# Designing a minibinder for a bacterial Rrf2 family transcriptional regulator

Our target, a bacterial Rrf2 family transcriptional regulator, has this sequence: MSSFRFRKKTEYGMMMMSLLAKEGKGGLVSVRAMQEFGLPRSFLVKIARDLIRAKLIVPKEGRGGGYTITKDPAMISLKQVVEAIDGEMATTACLIHGTKKCPMEATCPHKSMMGKLTDEIGEVLAKYKLTDFENK

We start from this 79-residue minibinder: GEEEEEEEEEEEEEESEEELDAIEEAMIALYKAMVKELKKIARETGDPGVKLRAEIRVILYKIAIRFLERRLRRRQQQQ

The two are predicted to dock like this:
């Protein structure tokens, strides 16, 4: 049975956004601080690019550079973070199957059912904000 | 031998409610097991990054569990 889970890239992206949300709008979290929390540099660079493209963070250059969150964390949904990192909801179906791409995508016997469940889970994530990580 | 019956996507693509229940029950069970292990990791690790990642995952999977459980209960009550 193919395993399912959120991808590591998505989980690390949520970690990045959680750290940024704690500093609030305008607060800086350095690359070094993120690495001290165990965010691998290779993932950090790729995830940051996706989040910048989605306008959720901006880079800060210079010594001790890093990233700042562009919006009030209470206004950023978990779905926005997932879509920034994994693309449209179609790639969220692959998240439920567990890997970065499903090797049996074309022949998956439960593709339509899993896709519908994944879409609905994604819509539930739209109801949660980054500040929900601070209360748990 | 017997001819392998392949049901292509074109043959009735809607899953039965029983198949959907079984899939959702399997997902719930797997997510609950993962959450239990993630909570243990978060409690026992001395690494703040490992702890934070585990805590993030717990929240994400608990949201999915709650949603699936509600869907499953609703269907079973209507049957």
């Amino acid at each position: 049975m193919s395993s399912f889970r959120f991808r590591k890239k998505t989980e690390y992206g949520m970690m990045m956004m959680s750290l940024l949300a704690k500093e609030g709008k305008g607060g800086l979290v350095s690359v070094r601080a993120m690495q001290e929390f165990g965010l691998p540099r290779s993932f950090l660079v790729k995830i940051a690019r996706d989040l910048i493209r989605a306008k959720l963070i901006v880079p800060k250059e210079g010594r001790g550079g890093g990233y700042t969150i562009t919006k009030d964390p209470a206004m950023i949904s978990l779905k926005q973070v997932v879509e920034a990192i994994d693309g449209e909801m179609a790639t969220t179906a692959c998240l439920i199957h567990g890997t970065k791409k499903c090797p049996m995508e074309a022949t998956c016997p439960h593709k339509s059912m899993m896709g519908k469940l994944t879409d609905e889970i994604g819509e539930v994530l739209a109801k949660y904000k980054l500040t929900d990580f601070e209360n748990k | 031998g017997e001819e392998e019956e392949e049901e292509e996507e074109e043959e009735e693509e809607e899953e039965s409610e029983e198949e959907l229940d079984a899939i959702e029950e399997a997902m719930i069970a797997l997510y609950k097991a993962m959450v239990k292990e993630l909570k243990k990791i978060a409690r026992e690790t001395g690494d703040p990054g490992v702890k934070l990642r585990a805590e993030i995952r717990v929240i994400l999977y608990k949201i999915a569990i709650r949603f699936l459980e509600r869907r499953l209960r609703r269907r079973q009550q209507q049957q």

Every structure and outcome here is a model's prediction about the interface, not a laboratory measurement.

## 1. p.Leu52Gln

The starting design is our first baseline. Its Leu52, on helix 3, rests against target Met15, Leu19 and Phe37, and we try p.Leu52Gln. The mutant ranks worse and cannot be placed reliably on the target. A polar amide probably suits this greasy patch poorly.

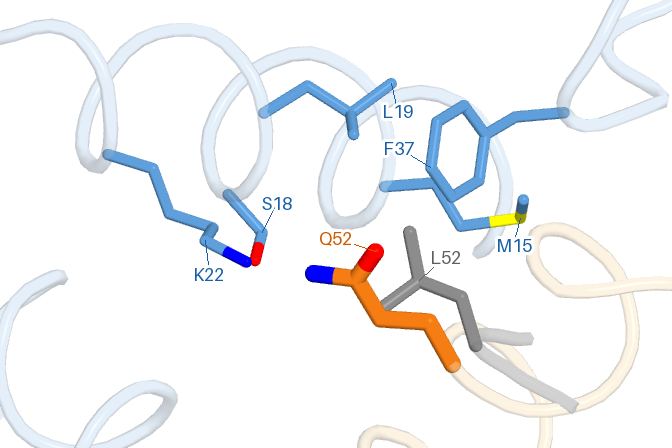
Binder p.Leu52Gln near target Met15, Leu19 and Phe37, with the old side chain gray, the new one orange and target residues blue. Here and below, any dashes link polar atoms that lie close in one sampled model; the description keeps to bonds found in a majority of the models.

## 2. p.Leu30Phe, p.Arg53Ile, p.Ile56Leu, p.Tyr61Arg

On binder helix 2, Leu30 grazes target Phe4. On helix 3, Arg53 pairs with target Glu11, Ile56 meets target Met14, Met15 and Phe133, and Tyr61 lies along target residues 4 to 6, hydrogen-bonding to the Phe6 backbone.

Predicted affinity decreases, and the binding mode becomes uncertain. Losing the salt bridge or the aromatic ring could matter, but the four changes cannot be separated.

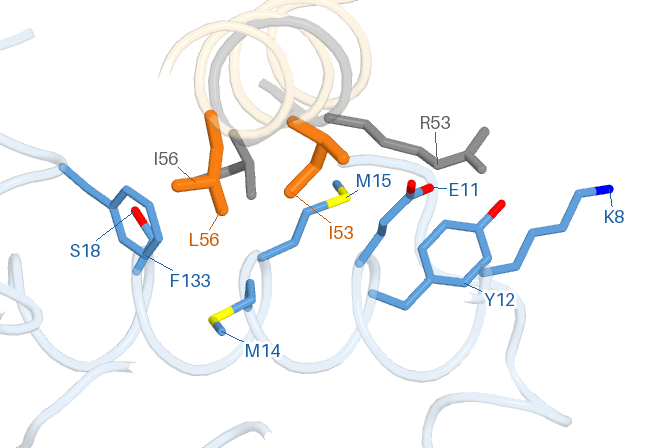
Binder p.Ile56Leu and p.Arg53Ile near target Glu11, Tyr12, Met14, Met15 and Phe133.

## 3. p.Ile59Asn, p.Ile63Ala, p.Phe67Met, p.Arg71His

Follow binder helix 3 along the target: Ile59 touches Phe133 and Lys136, Ile63 touches Leu125 and Tyr128, Phe67 covers Glu120, Ile121 and Val124, and Arg71 pairs with Glu120.

This mutant is inferior by the score, with no dependable placement. Together, the changes probably strip too much nonpolar surface and charge pairing from one face.

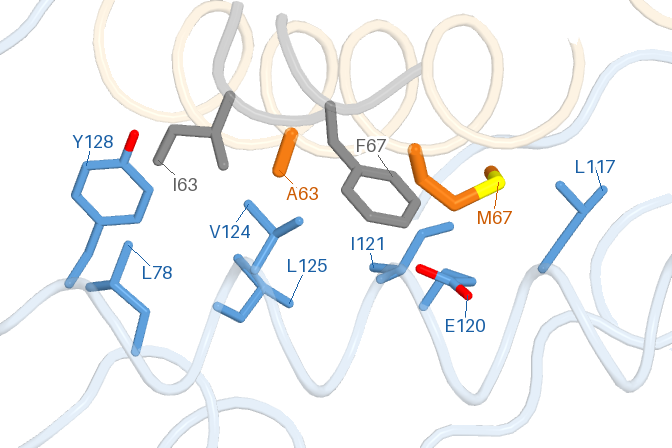
Binder p.Phe67Met and p.Ile63Ala near target Ile121, Val124, Leu125 and Tyr128.

## 4. p.Phe67Arg

Now only binder Phe67 changes, the ring against target Glu120, Ile121 and Val124. The change is expected to reduce affinity, and no clear complex emerges. Arginine might pair with the glutamate, but putting a charge against the two nonpolar residues likely costs more.

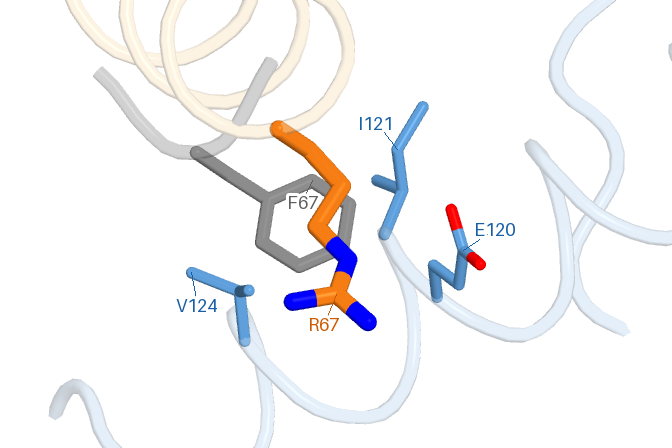
Binder p.Phe67Arg near target Glu120, Ile121 and Val124.

## 5. p.Phe67Ile

We replace the same ring with isoleucine. The mutant ranks about level, so the baseline stays. Binder Ile67 keeps only target Ile121, while the binder shifts, losing some contacts and gaining a salt bridge from its Arg74 to target Glu120. An aromatic ring seems dispensable here.

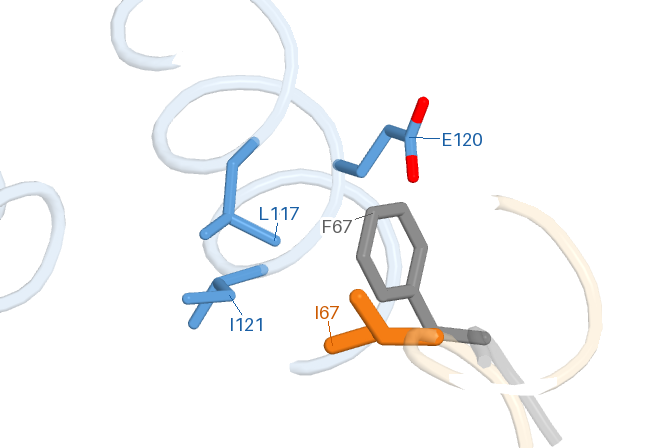
Binder p.Phe67Ile near target Leu117, Glu120 and Ile121.

## 6. p.Glu13Pro, p.Arg57Phe

Binder Glu13, on helix 1, has no regular target partner, whereas Arg57, on helix 3, forms a salt bridge with target Glu11. The pair ranks worse, and its position on the target is unresolved. Proline may disturb the helix, and phenylalanine cannot supply the charge; either could be responsible.

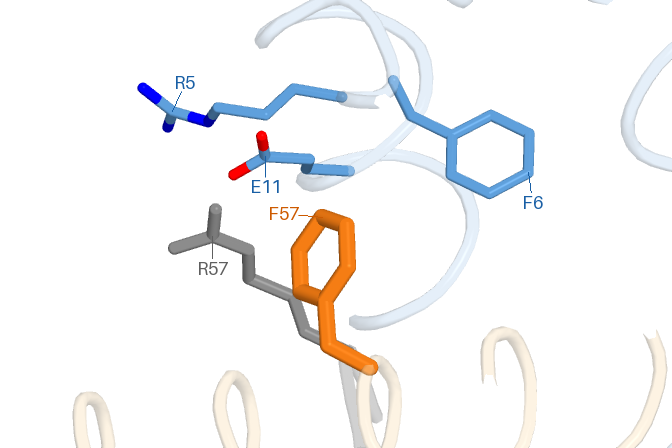
Binder p.Arg57Phe near target Arg5, Phe6 and Glu11.

## 7. p.Ile23Asn

Binder Ile23 reaches from helix 2 to target Met113. With asparagine, predicted affinity is essentially unchanged, and we keep the baseline. The new residue finds no lasting partner, but the binder moves and its helix 3 gains contacts with target Phe4, Phe6 and Glu11. The Met113 contact looks expendable.

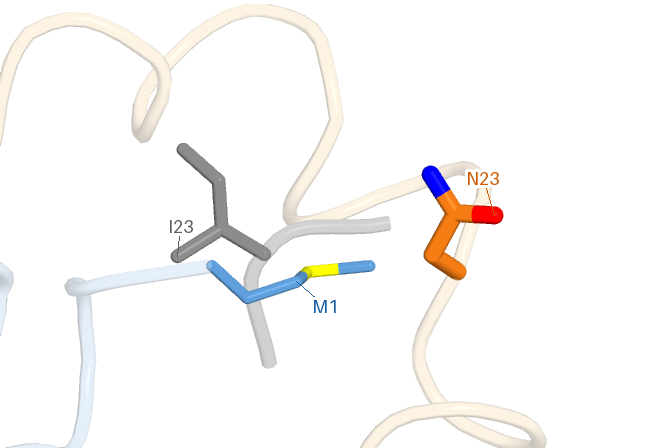
Binder p.Ile23Asn with target Met1.

## 8. p.Arg66Glu

Binder Arg66, on helix 3, makes no consistent target contact. We reverse its charge. Predicted affinity increases, and this mutant becomes the baseline.

Glu66 touches target Val124, forms a salt bridge with Lys127 and hydrogen-bonds to Tyr128. An acid plausibly complements that lysine where arginine would repel it. The binder also shifts, pairing its Arg74 with target Glu120.

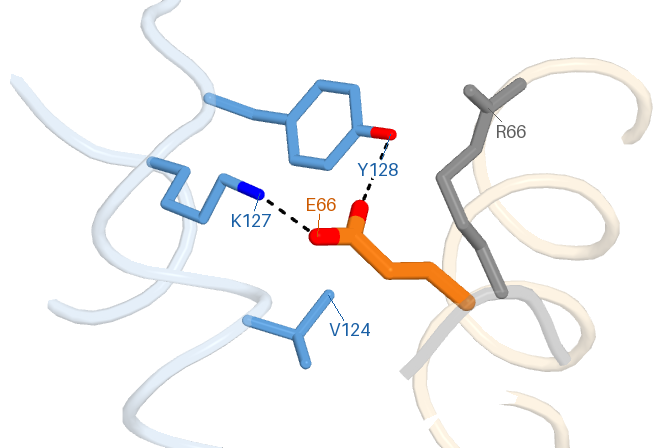
Binder p.Arg66Glu near target Val124, Lys127 and Tyr128.

## 9. p.Glu8Leu, p.Glu55Met, p.Phe67Lys, p.Arg71Lys

Binder Glu8, on helix 1, and Glu55, on helix 3, lack steady partners. Binder Phe67 now touches target Leu117, Glu120 and Ile121, and Arg71 pairs with target Glu120.

The mutant ranks far worse, without a trustworthy binding mode. Lysine at 67 is a suspect, given the arginine result there, although nothing isolates it.

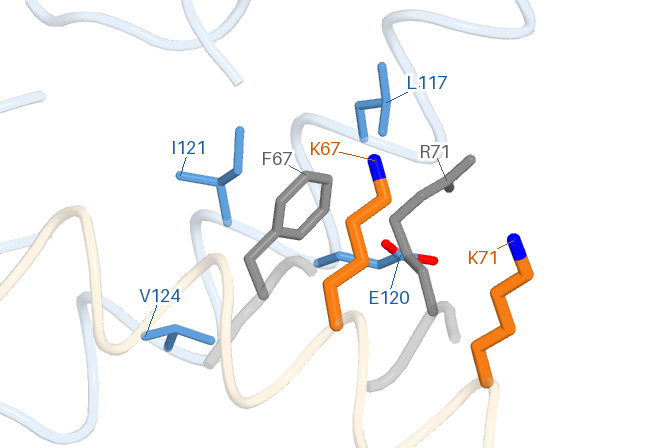
Binder p.Phe67Lys and p.Arg71Lys near target Leu117, Glu120, Ile121 and Val124.

## 10. p.Tyr31Pro, p.Glu66Val

Binder Tyr31, on helix 2, touches target Phe4 and hydrogen-bonds to its backbone; binder Glu66 engages target Val124, Lys127 and Tyr128. These changes are expected to reduce affinity. Pro31 loses contact, and Val66 retains only target Val124. The missing polar bonds may explain it, as may proline straining the helix.

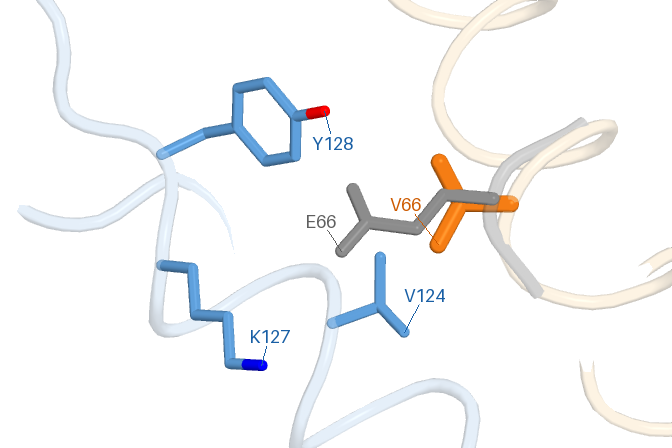
Binder p.Glu66Val near target Val124, Lys127 and Tyr128.

## 11. p.Leu60Met, p.Phe67Leu

On helix 3, binder Leu60 meets target Phe6 and Met14, while binder Phe67 meets target Leu117, Glu120 and Ile121. The mutant is superior by the score, and we carry both changes forward.

Met60 adds target Glu11 to its contacts; Leu67 gives up target Leu117 but reaches Phe4 and Val124. Elsewhere, binder Glu55 pairs with target Lys22. These flexible nonpolar side chains may fit more snugly, though we cannot divide the credit.

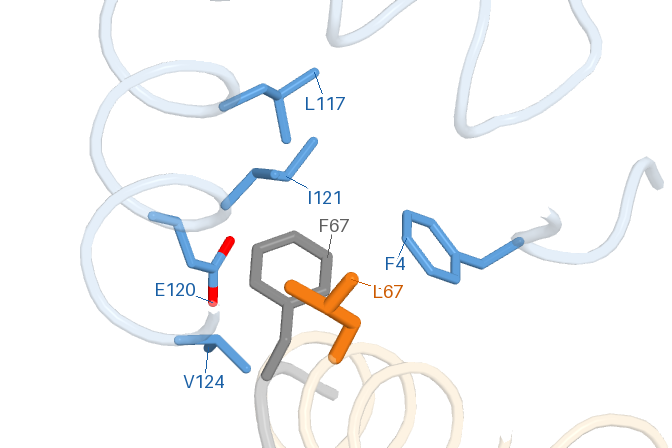
Binder p.Phe67Leu near target Phe4, Leu117, Glu120, Ile121 and Val124.

## 12. p.Tyr31Arg, p.Leu52Trp, p.Ile59Val, p.Leu67Met

Binder Tyr31 now just brushes target Ser3. Leu52 occupies the target's Met15, Leu19 and Phe37 patch, Ile59 touches target Tyr128 and Phe133, and Leu67 spans target Phe4, Glu120, Ile121 and Val124.

Predicted affinity decreases sharply. The binder shifts and Arg31 makes no contact. Trp52 keeps leucine's partners, but Val59 loses target Tyr128, and Met67 loses target Phe4 and Glu120. Perhaps the bulky tryptophan displaces the helix, or the thinner packing adds up.

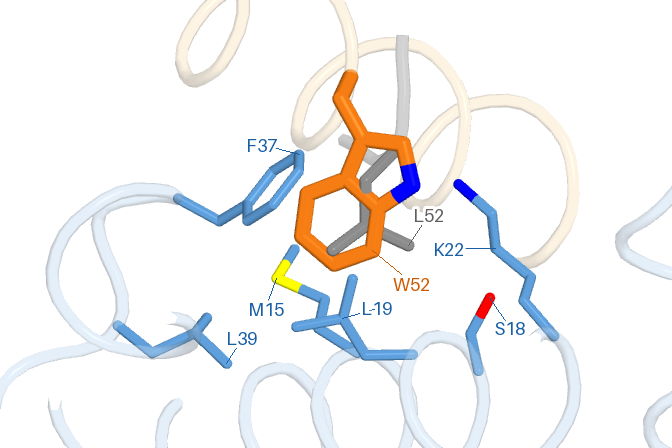
Binder p.Leu52Trp near target Met15, Leu19, Lys22 and Phe37.

## 13. p.Glu55Ala, p.Leu67Ile

Binder Glu55 holds the salt bridge to target Lys22, and Leu67 has the four partners we just saw. This pair ranks much worse. Ala55 only skims target Phe133, and Ile67 loses target Glu120. Isoleucine was tolerated on an earlier baseline, so the loss of a long polar side chain at 55 may contribute, though that remains uncertain.

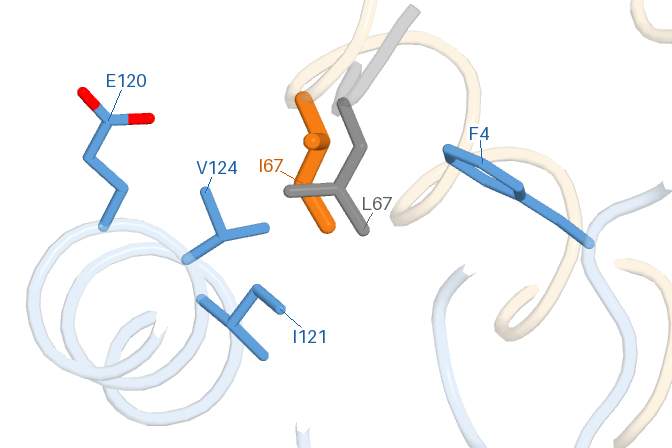
Binder p.Leu67Ile near target Phe4, Glu120, Ile121 and Val124.

## 14. p.Pro48Lys, p.Ile56Val

Early in helix 3, binder Pro48 touches target Phe37, and binder Ile56 sits against target Met14, Met15 and Phe133. The changes are expected to enhance affinity, giving us a new baseline.

Lys48 keeps target Phe37 and adds a salt bridge to Glu36, while Val56 preserves all three contacts. The added charge pair is a plausible reason, but neither change is tested alone.

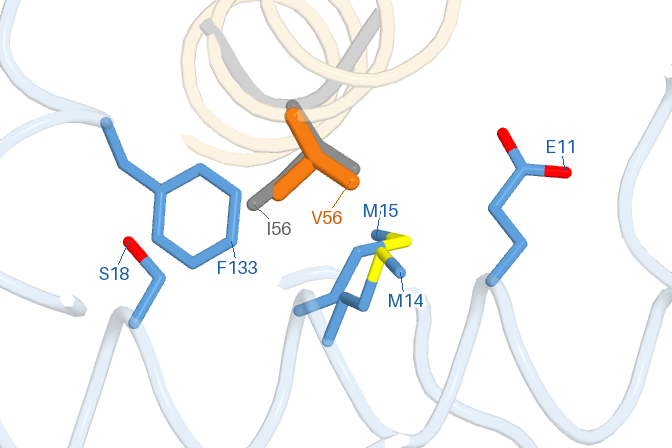
Binder p.Ile56Val near target Met14, Met15 and Phe133.

## 15. p.Glu66Arg, p.Arg70Gln

Binder Glu66 pairs with target Lys127. One turn along, binder Arg70 lies near that lysine, touches target Glu120 and Val124, and pairs with Glu123. The mutant is greatly inferior by the score. Arg66 now puts positive charge beside target Lys127, and Gln70 makes only faint contact. Losing both salt bridges probably drives the drop.

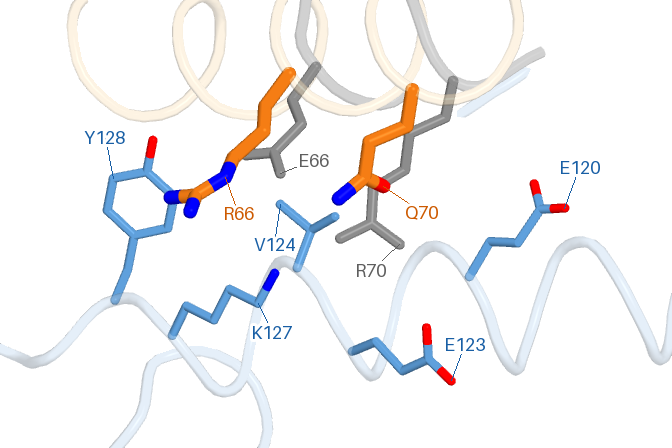
Binder p.Glu66Arg and p.Arg70Gln near target Glu123, Val124, Lys127 and Tyr128.

## 16. p.Glu55Gln, p.Ile63Val

Binder Glu55 pairs with target Lys22, and binder Ile63 nestles among target Phe6, Val124, Leu125 and Tyr128. Predicted affinity holds about steady; the baseline remains. Gln55 hydrogen-bonds to target Lys22 and the Glu134 backbone, while Val63 loses only target Phe6. Hydrogen bonds can apparently stand in for this salt bridge.

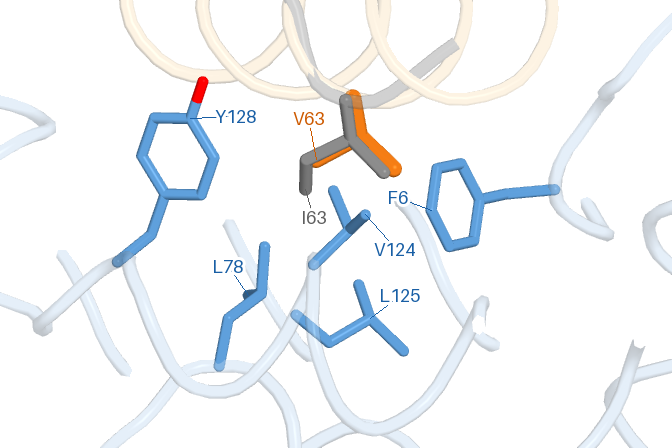
Binder p.Ile63Val near target Phe6, Val124, Leu125 and Tyr128.

## 17. p.Glu7Leu, p.Glu55Asp, p.Ile63Asn, p.Glu66Gln

Binder Glu7, on helix 1, has no steady partner. Binder Glu55 and Glu66 pair with target Lys22 and Lys127, respectively, and Ile63 fills its largely nonpolar site.

This one ranks far worse and has no convincing placement. Burying asparagine at 63 and neutralizing 66 are both plausible causes.

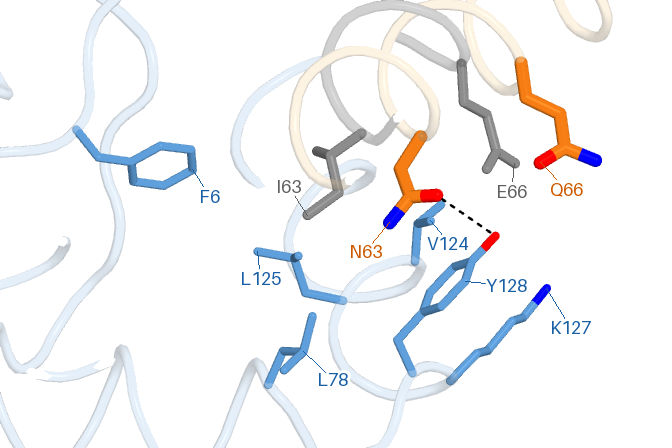
Binder p.Ile63Asn and p.Glu66Gln near target Phe6, Val124, Leu125, Lys127 and Tyr128.

## 18. p.Glu8Leu, p.Gly49Ala, p.Glu55Arg, p.Ala64Ile

Binder Glu8 makes no regular contact, and Glu55 pairs with target Lys22. On helix 3, binder Gly49 and Ala64 lightly touch target Phe37 and Phe4, respectively. Predicted affinity increases, and all four changes are kept.

Leu8 still has no partner. Ala49 settles against target Phe37, and Ile64 against target Phe4 and Phe6. Arg55 pairs with target Glu134, despite the like charge of Lys22 nearby. Fuller packing against the aromatic rings may help, but individual contributions are unknown.

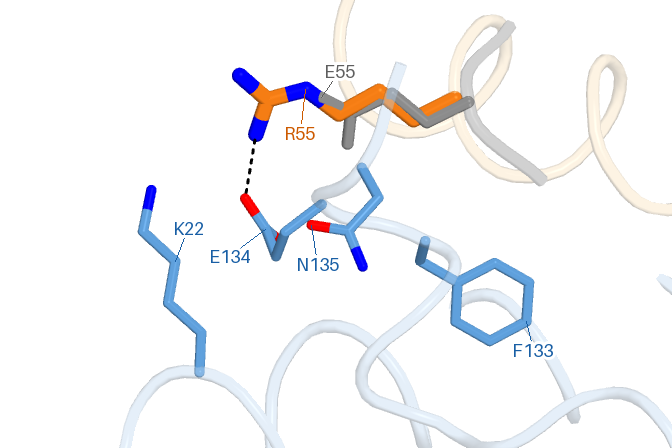
Binder p.Glu55Arg near target Lys22, Phe133 and Glu134.

## What this target wants from a binder

Mutant 18 is the best overall, ranking far better than the start, with a confidently predicted interface: GEEEEEELEEEEEEESEEELDAIEEAMIALYKAMVKELKKIARETGDKAVKLRARVRVIMYKIIIELLERRLRRRQQQQ

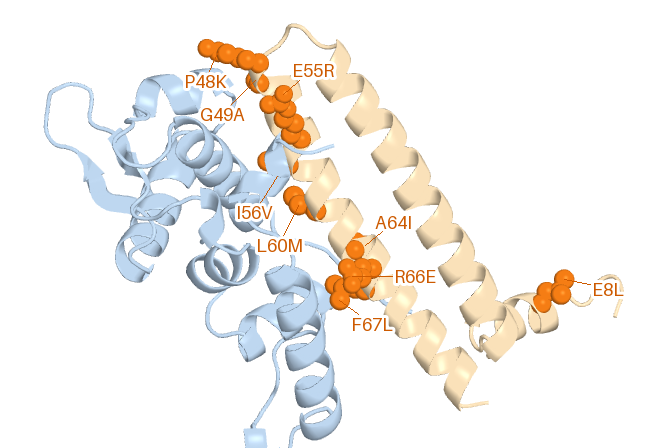
The final complex, with the target pale blue, the binder pale orange and side chains that differ from the start as orange spheres.

The predictions favor a nonpolar stripe along binder helix 3. Ala49 and Leu52 cover the patch around target Phe37. Val56, Ile59 and Met60 meet the region around target Met14 and Phe133. Ile63, Ile64 and Leu67 together engage target Phe4, Phe6, Ile121, Val124 and Leu125. Moderately sized nonpolar side chains suit most of these sites.

Along the edges, the predictions favor complementary charges: binder Lys48 with target Glu36, Arg57 with Glu11, Arg70 with Glu123, Arg74 with Glu120 and, best supported by a single change, Glu66 with Lys127. Binder position 55 accepts glutamate, glutamine or arginine, all long and polar.

They disfavor glutamine at binder position 52, positive charge at 66 or 67 and, on weaker evidence from combined changes, asparagine elsewhere in the stripe or proline within a helix.